# Substitutions in a nanobody designed against a bacterial N-acetyltransferase domain-containing protein

The target was a bacterial N-acetyltransferase domain-containing protein.

Target sequence: MLRLEKVNGKNVWDIVKLEVSNDQKNFVAANDISIIEAYTAITGNGYAFPFGIYEDDVPVGFLMIGFDADNYWENAPKIAKGNYNLWRPMIDRNYQGKGLGRKAVRLALDFINTFPCGAAEYCWLSYEPENDVARQLYSSFGFAETDEKDGEELIAVLKL

Starting nanobody, numbered sequentially along the chain: DVQLVESGGGLVHPGGSLRLSCAASGRTSSIYAMGWFRQAPGKDREFVAAIKLRRGSTYYADSVQGRFTISRDNDKNSVYLQMNSLKPEDTAVYYCAATVRHRGITSASAYLYWGRGTQVTVSS

Predicted structure:
Amino acid sequence: MLRLEKVNGKNVWDIVKLEVSNDQKNFVAANDISIIEAYTAITGNGYAFPFGIYEDDVPVGFLMIGFDADNYWENAPKIAKGNYNLWRPMIDRNYQGKGLGRKAVRLALDFINTFPCGAAEYCWLSYEPENDVARQLYSSFGFAETDEKDGEELIAVLKL
Amino acid sequence: DVQLVESGGGLVHPGGSLRLSCAASGRTSSIYAMGWFRQAPGKDREFVAAIKLRRGSTYYADSVQGRFTISRDNDKNSVYLQMNSLKPEDTAVYYCAATVRHRGITSASAYLYWGRGTQVTVSS
């Protein structure tokens, strides 16, 4: 049974050790960097929810949910204001190929649909144009690419 | 730690070209992106260009798009800024910078490591 567990003092080091394969590191930050960015989102008057992804008692991945997490960036995407962000999902290389990434996205969207930071029109995310795995996965949930970009990353949105 | 050393600045006539270099040394394996920022006297530091080191994706300020090209040499831990069609308003101290962050790479506040800068002067 797959579940999300909030990162905390008891689990953080197990979660930080999780890694994608070397070729995927072009697309995904290390989990310690992501947790640092979650903290700076919070101190920037936004919200961030870093989660470990667990299969039973085994940490197999990580993801974050953001809301107004980019308040302090001069060039933050316009879609980020007042909307939820699915942020930094990863499955450890030893657990990939079992459909866990899809299940994790479903769990993240279920959390977002409880509206923990209030009602919002969209969930947004971004990915490199070359990341075909991400594009296909998110399209299958109904995310649609937009004209807005975050640098060269494509922005996609899902109406909530 | 990471040290960044710029070179290639100088005096050039309008319409000329310069190539800036930035060599990174130290614990460089964690660097996600490197970039160039510039500061003219009395102005805030502004973004010029950035490159993601593994994928080579590039970003440019509107004011330099089409005239400047950022590139990376994987073997030398170096990034370069080819500046063509230089204008007097390009006169500034140019700073190389590096970040481990994966968000906000066009913002100076995302960058942890900074070089000391190299002067570029575009003048008749």
């Amino acid at each position: 049974m797959l579940r999300l567990e909030k990162v905390n003092g008891k689990n953080v080091w197990d979660i930080v050790k999780l890694e994608v394969s070397n070729d995927q590191k072009n697309f995904v930050a290390a989990n310690d960097i992501s947790i640092i960015e979650a903290y700076t989102a919070i101190t920037g008057n936004g919200y961030a929810f870093p989660f470990g992804i667990y299969e039973d008692d085994v940490p197999v991945g990580f993801l974050m949910i953001g809301f107004d997490a980019d308040n302090y960036w001069e060039n933050a995407p316009k879609i980020a204001k007042g909307n939820y962000n699915l942020w930094r999902p990863m499955i450890d290389r030893n657990y990939q190929g079992k459909g866990l990434g899809r299940k994790a996205v479903r769990l993240a969207l279920d959390f977002i649909n409880t509206f923990p930071c209030g009602a919002a029109e969209y969930c947004w995310l971004s990915y490199e144009p070359e990341n075909d795995v991400a594009r296909q996965l998110y399209s299958s949930f109904g995310f649609a690419e937009t004209d807005e970009k975050d640098g060269e990353e494509l922005i996609a949105v899902l109406k909530l | 730690d990471v040290q960044l050393v710029e070179s290639g600045g100088g005096l050039v006539h309008p319409g000329g070209s310069l190539r800036l270099s930035c060599a990174a040394s130290g614990r460089t394996s964690s660097i996600y992106a490197m970039g160039w920022f510039r500061q003219a006297p009395g102005k805030d530091r502004e973004f010029v260009a950035a490159i993601k080191l593994r994928r080579g994706s590039t970003y440019y300020a509107d004011s330099v798009q089409g005239r400047f090209t950022i590139s990376r040499d994987n073997d030398k831990n170096s990034v370069y800024l080819q500046m063509n069609s230089l204008k007097p308003e390009d006169t500034a101290v140019y700073y190389c910078a590096a970040t481990v962050r994966h968000r906000g790479i066009t913002s100076a506040s995302a960058y942890l490591y900074w070089g000391r800068g190299t002067q570029v002067t575009v003048s008749s």

All structures and effects on binding described here were computed rather than measured.

## Trial 1: H102K

H102K, in the binder's CDR3, gave a poorer predicted binder than the starting design and was not kept. Neither version could be placed reliably on the target, so no contacts were available to explain the difference.

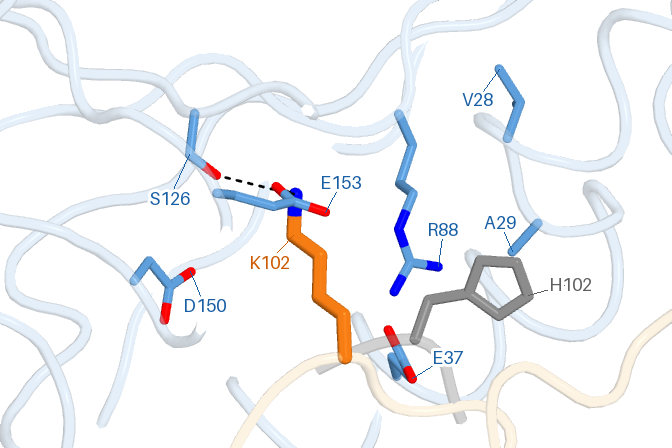
H102K near target Ala29, Glu37 and Arg88, with the old side chain in gray, the new one in orange and target residues in blue. The close-ups each come from a single predicted structure, whose polar contacts are dashed; only those that persist from model to model count as bonds in the text.

## Trial 2: S57K

The modelled interaction also became weaker with S57K in CDR2, and the starting design was retained. A small hydroxyl side chain had become a long, positively charged one, but the binding geometry was too uncertain in both designs to show what either touched.

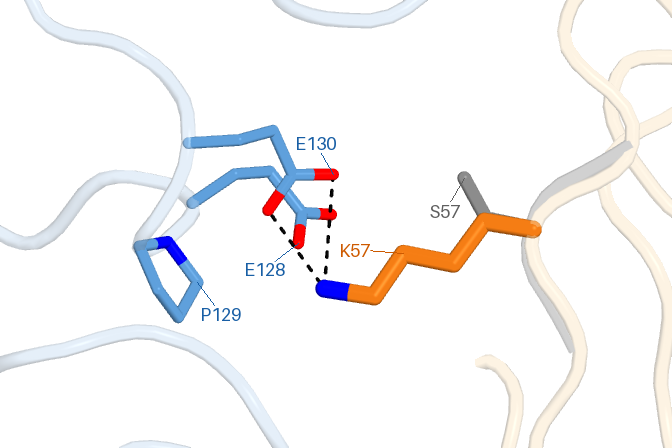
S57K beside target Glu128, Pro129 and Glu130, with the old binder superimposed on the new pose.

## Trial 3: T106N

T106N, in CDR3, produced a better predicted binder, which became the best design so far. The nanobody now adopted a well-defined position, in which its Asn106 formed a backbone hydrogen bond to target Asn75. Asparagine lacks the β-branch of threonine and tolerates a wider range of backbone angles, which may have helped the loop settle against the target.

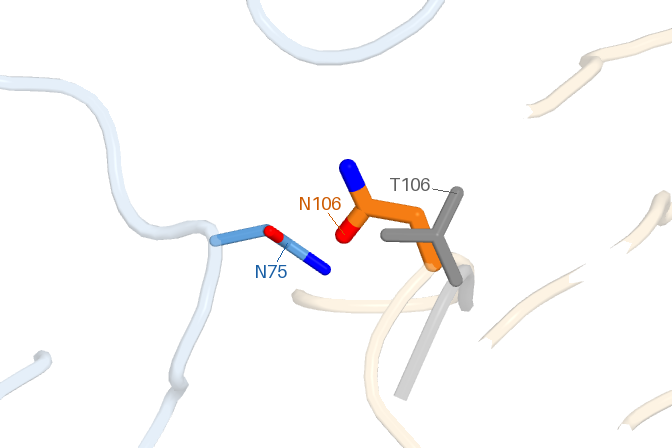
T106N and target Asn75.

## Trial 4: H102R

Adding H102R to the T106N design made the modelled interaction much weaker, and histidine was kept. Binder His102 had rested against target Ala29 and made a backbone hydrogen bond to target Glu37, whereas the arginine variant had no dependable placement. Together with H102K, this suggested that a long cationic side chain suited the site less well than a compact ring, despite the nearby glutamate.

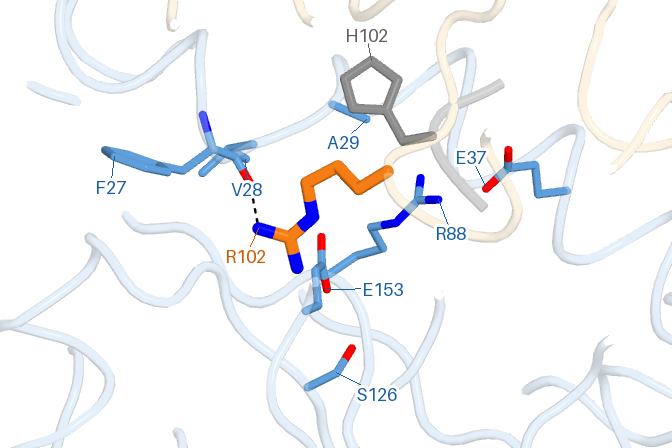
H102R among target Phe27, Val28, Ala29, Glu37 and Arg88.

## Trial 5: Y32R

With Y32R in CDR1, the nanobody was a far poorer predicted binder than the T106N design, and the substitution was dropped. Binder Tyr32 had only grazed target Asn26 and Glu128, yet its replacement left the arrangement of the complex uncertain. Such light contacts did not explain so large an effect.

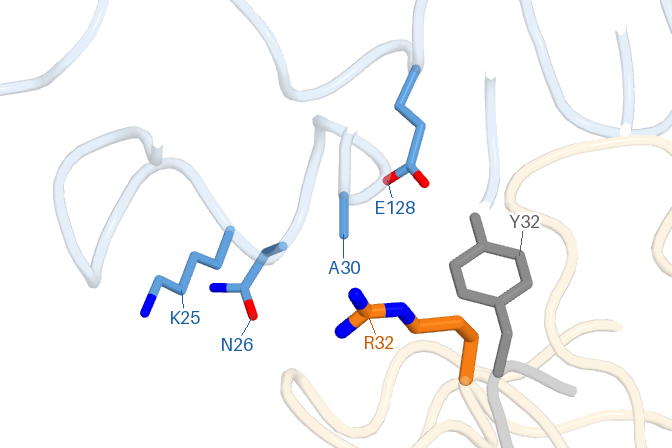
Y32R with target Lys25, Asn26, Ala30 and Glu128.

## Trial 6: Y32K

Y32K likewise weakened the modelled interaction greatly and was discarded. The faint contacts of binder Tyr32 with target Asn26 and Glu128 again gave way to an unresolved binding mode. One possible reading of both results was that the tyrosine supported the nanobody's own loops in a way that flexible, charged side chains could not.

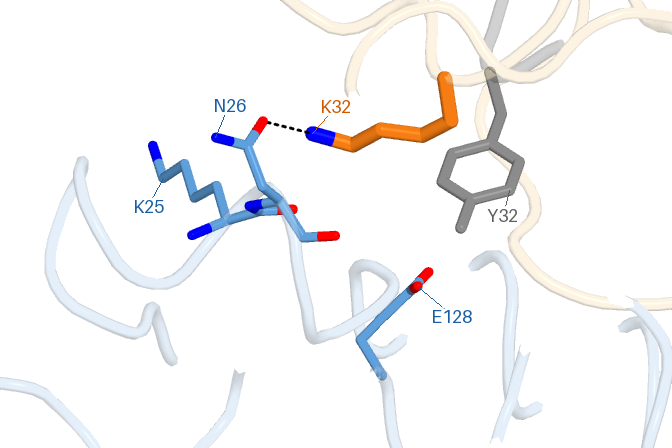
Y32K with target Lys25, Asn26 and Glu128.

## Trial 7: G104A

The CDR3 substitution G104A yielded a poorer predicted binder, so the T106N design remained the best so far. Binder Gly104 had lightly brushed target Trp73, and the alanine variant could not be positioned with confidence. The loop may have needed the backbone freedom of glycine, or lacked room for even a methyl group.

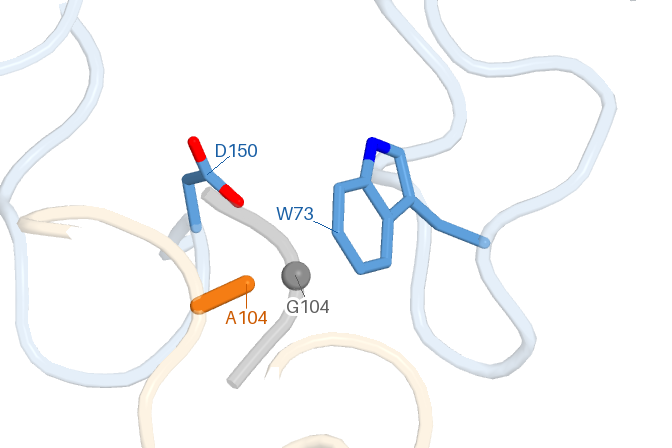
G104A near target Trp73 and Asp150.

## Trial 8: Y59H/R103F/A110Y

The combination Y59H/R103F/A110Y left the modelled interaction far weaker and was not carried forward. In the binder's CDR2, Tyr59 had lain against target Gly151, while Ala110 in its CDR3 had made no consistent contact. Binder Arg103 had formed a salt bridge with target Asp70, hydrogen-bonded to target Asn85 and packed against target Trp87 and Trp124.

No reliable complex emerged for the variant. Phenylalanine can pack against tryptophan but cannot supply the polar interactions of arginine, making R103F a plausible cause, although the three effects were not separated.

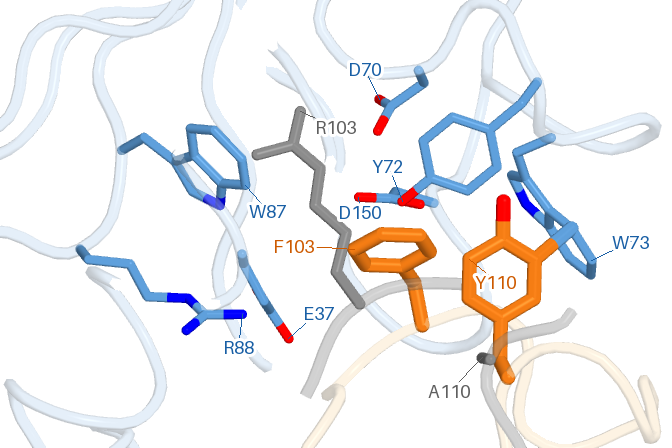
R103F and A110Y with target Asp70, Tyr72, Trp73 and Trp87.

## Trial 9: A108L

A108L, in CDR3, strengthened the modelled interaction and joined T106N in the best design so far. Like the alanine before it, binder Leu108 made only marginal contact with target Glu74. Elsewhere, binder Ser57 gained packing against target Glu152. Binder Val100 and Ser107 lost their packing against target Ile33 and Glu74, respectively, and binder Arg101 lost its salt bridge with target Glu37. The interface appeared to have shifted, but these contacts did not account for the improvement.

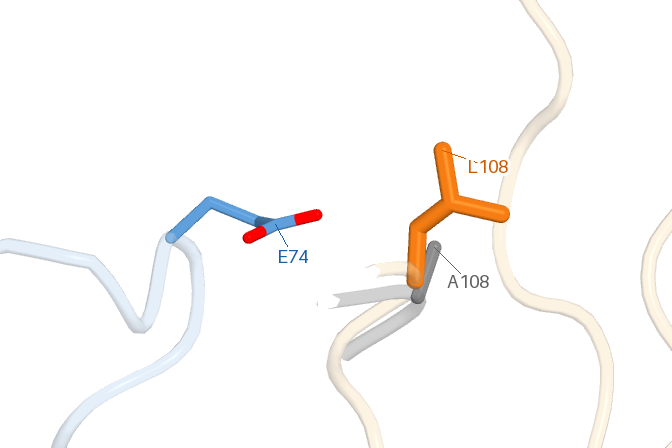
A108L beside target Glu74.

## Trial 10: R103N

R103N turned the T106N/A108L design into a much poorer predicted binder and was rejected. Binder Arg103 had packed against target Trp73, Trp87 and Trp124. It had also made a salt bridge with target Asp70, a hydrogen bond to target Asn85 and a backbone hydrogen bond to target Glu37. With asparagine, the nanobody had no clear orientation on the target.

This trial isolated position 103. Arginine probably suited the site because its long side chain ends in a flat, charged group that can lie against aromatic rings while pairing with a carboxylate. Asparagine offers neither the reach nor the charge.

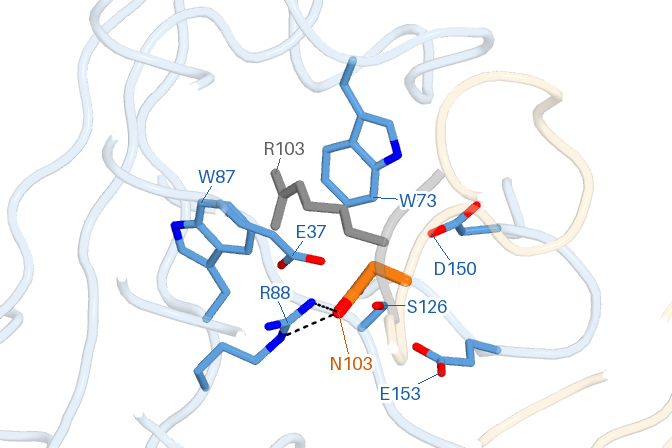
R103N among target Glu37, Trp73, Trp87 and Arg88.

## Trial 11: S107G

A better predicted binder resulted from S107G, making T106N/S107G/A108L the best design so far. In CDR3, binder Ser107 had packed against target Trp73 and hydrogen-bonded to target Glu74, whereas glycine only skimmed both. Binder Arg101 meanwhile gained packing against target Glu37. Added flexibility may have let the loop fit better overall, outweighing the lost hydrogen bond.

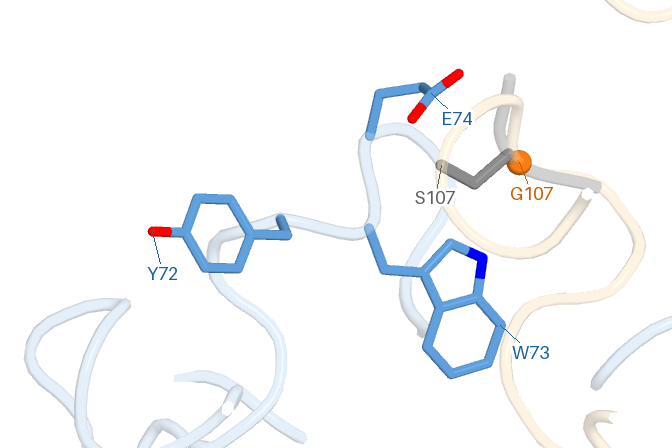
S107G next to target Tyr72, Trp73 and Glu74.

## Trial 12: Y32W/G104S/L108V

The modelled interaction became much weaker with Y32W/G104S/L108V, and none of the three was kept. Beforehand, binder Tyr32 had no persistent target contact, binder Gly104 grazed target Trp73, and binder Leu108 made a backbone hydrogen bond to target Glu74. The variant's contacts could not be assigned reliably. Earlier results at positions 32 and 104 made both suspect, but a β-branched valine at 108 could also have disturbed the loop.

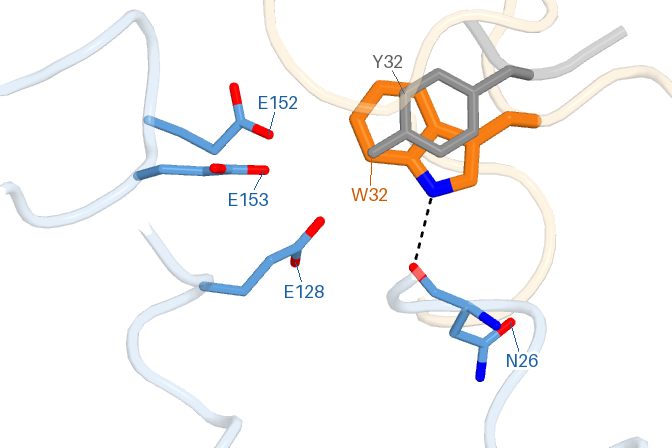
Y32W with target Asn26, Glu128, Glu152 and Glu153.

## Trial 13: H102R

H102R, this time in the T106N/S107G/A108L background, again gave a far poorer predicted binder and was set aside. Binder His102 had still been packed against target Ala29, and arginine once more left the docking ambiguous. The apparent preference for histidine over a long cationic side chain thus survived the changes further along CDR3.

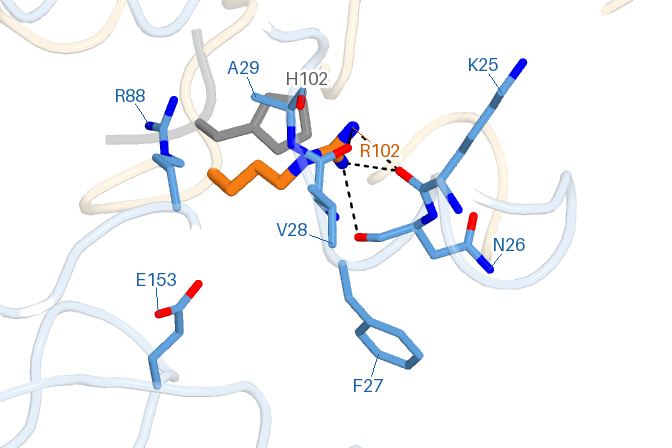
H102R near target Phe27, Val28, Ala29, Arg88 and Glu153.

## Trial 14: R55E/R101N/R103W

R55E/R101N/R103W sharply weakened the modelled interaction, leaving the best design so far unchanged. Binder Arg55, in CDR2, had packed against target Asn26 and Phe27 and formed a salt bridge with target Glu130. Binder Arg101 had leaned on target Glu37, and binder Arg103 had engaged target Asp70, Asn85, Trp73, Trp87 and Trp124.

The variant found no convincing position. Removing three positive charges and adding a negative one probably suited this acidic surface poorly, although losing binder Arg103 might have sufficed on its own.

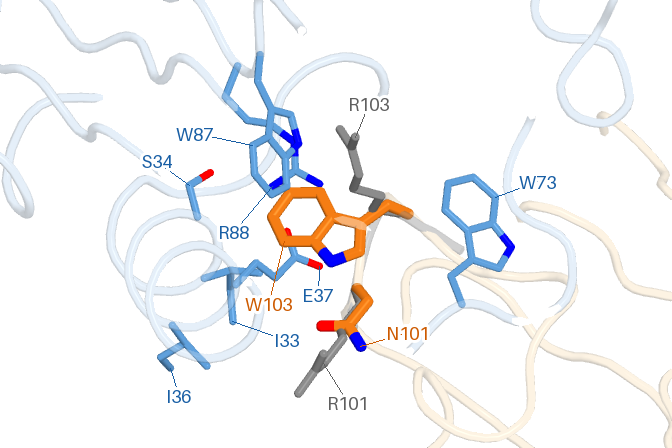
R103W and R101N near target Glu37, Trp73 and Trp87, with the variant superimposed on the earlier design's pose.

## Trial 15: R55G/R101D/G104D

The R55G/R101D/G104D variant was also a much poorer predicted binder and was not retained. It replaced binder Arg55, which had contacted target Asn26, Phe27 and Glu130. It also put aspartates where binder Arg101 had met target Glu37 and binder Gly104 had brushed target Trp73. The complex became ill-defined even though binder Arg103 remained. Charge repulsion and the loss of glycine at 104 were both plausible causes, and the trial did not distinguish them.

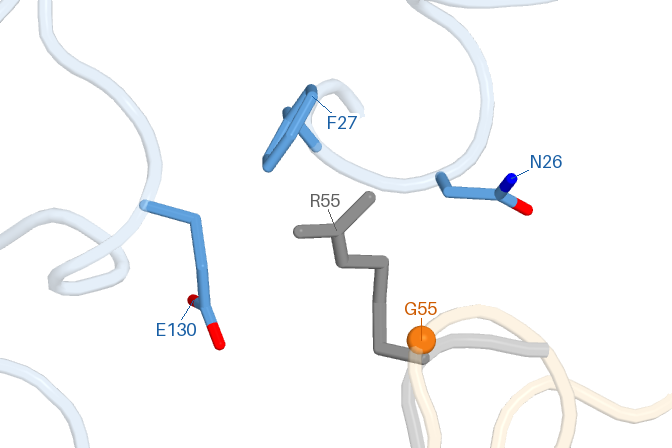
R55G near target Asn26, Phe27 and Glu130, with the variant overlaid on the earlier design's pose.

## Trial 16: R55I/T58L/S109R

The modelled interaction grew stronger with R55I/T58L/S109R, and all three substitutions entered the best design so far. In CDR2, binder Ile55 packed against target Asn26 and Glu128, giving up the arginine's contact with target Phe27 and its salt bridge with target Glu130. Binder Thr58 had hydrogen-bonded to target Glu152, and leucine now packed against that residue while forming a main-chain to main-chain hydrogen bond with it.

In CDR3, the hydrogen bond from binder Ser109 to the backbone of target Tyr72 became a glancing contact from arginine. Binder Tyr59 also gained a hydrogen bond to target Asp150, while binder Ser57 lost its packing against target Glu152. Nonpolar packing and backbone pairing in CDR2 may have outweighed the lost polar contacts, but no single substitution could be credited.

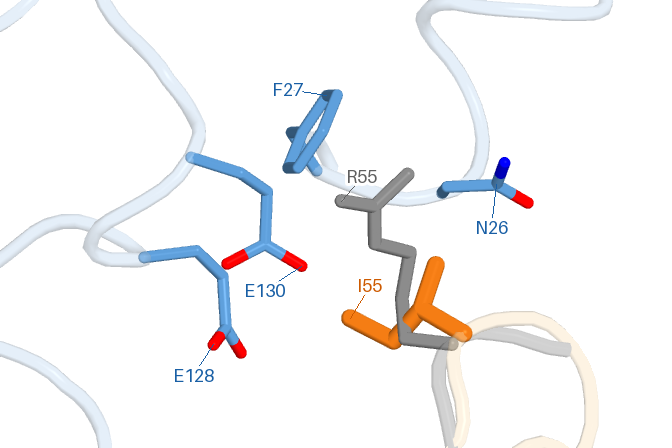
R55I with target Asn26, Phe27, Glu128 and Glu130.

## Trial 17: S57W

S57W made that design a far poorer predicted binder, and serine was kept. Binder Ser57 had hydrogen-bonded to target Glu128, whereas the tryptophan variant could not be seated reliably. Since lysine had also been unfavorable here, the position seemed to suit a small polar side chain better than a long or bulky one.

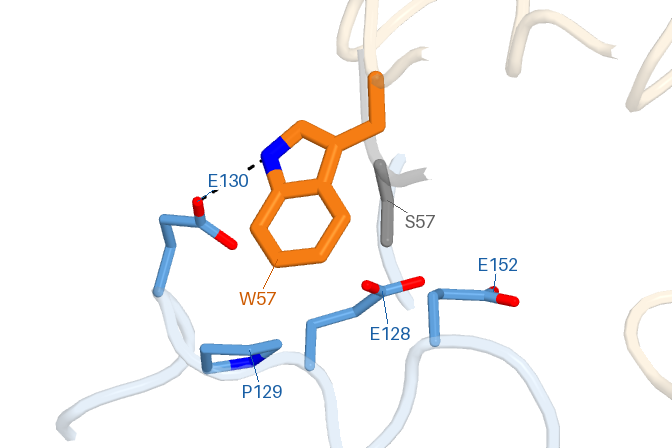
S57W beside target Glu128, Pro129, Glu130 and Glu152.

## R55I/T58L/T106N/S107G/A108L/S109R and the target's preferences

The best design overall came from trial 16 and carried R55I/T58L/T106N/S107G/A108L/S109R. It was a far better predicted binder than the starting nanobody, and its interface was modelled with confidence.

Final sequence: DVQLVESGGGLVHPGGSLRLSCAASGRTSSIYAMGWFRQAPGKDREFVAAIKLRIGSLYYADSVQGRFTISRDNDKNSVYLQMNSLKPEDTAVYYCAATVRHRGINGLRAYLYWGRGTQVTVSS

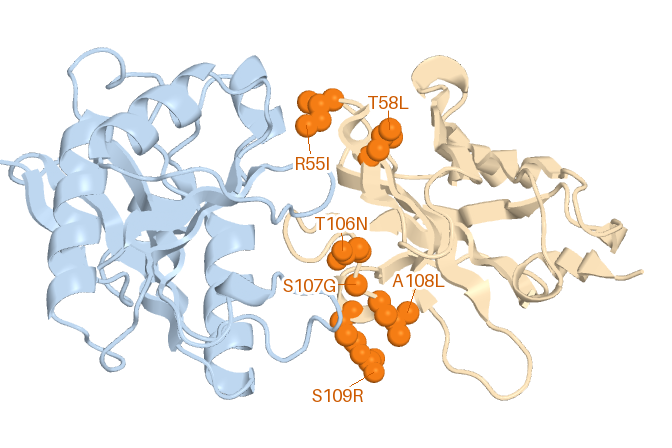
The whole final complex, with the target in pale blue, the binder in pale orange and side chains that differ from the start as orange spheres.

The predictions favored an interface carried by CDR3 and CDR2. In CDR3, they favored arginine at binder position 103, where it combined polar bonds to target Asp70 and Asn85 with packing against target Trp73, Trp87 and Trp124. Beside it, the compact ring of binder His102 met target Ala29, and binder Arg101, never varied alone, formed a salt bridge with target Glu37 and a hydrogen bond to target Tyr72. Asparagine, glycine and leucine were preferred at binder positions 106 to 108, along the target loop from Trp73 to Asn75, where backbone hydrogen bonds featured prominently.

In CDR2, the predictions favored a small hydrogen-bonding residue at binder position 57, facing target Glu128. Aliphatic side chains at binder positions 55 and 58 were favored as a set with S109R, and binder Tyr59 lay against target Asp150 and Gly151. Binder Lys52 formed salt bridges with target Glu128 and Glu153, and binder Arg54 hydrogen-bonded to target Asn26, although neither was varied.

The predictions disfavored replacing binder Arg103 or Gly104, enlarging binder Ser57, and combinations that removed arginines while adding acidic residues. Although the site was rich in carboxylates, extra positive charge was no general route to stronger predicted binding: lysine and arginine were both disfavored at binder positions 32 and 102, as was lysine at 57.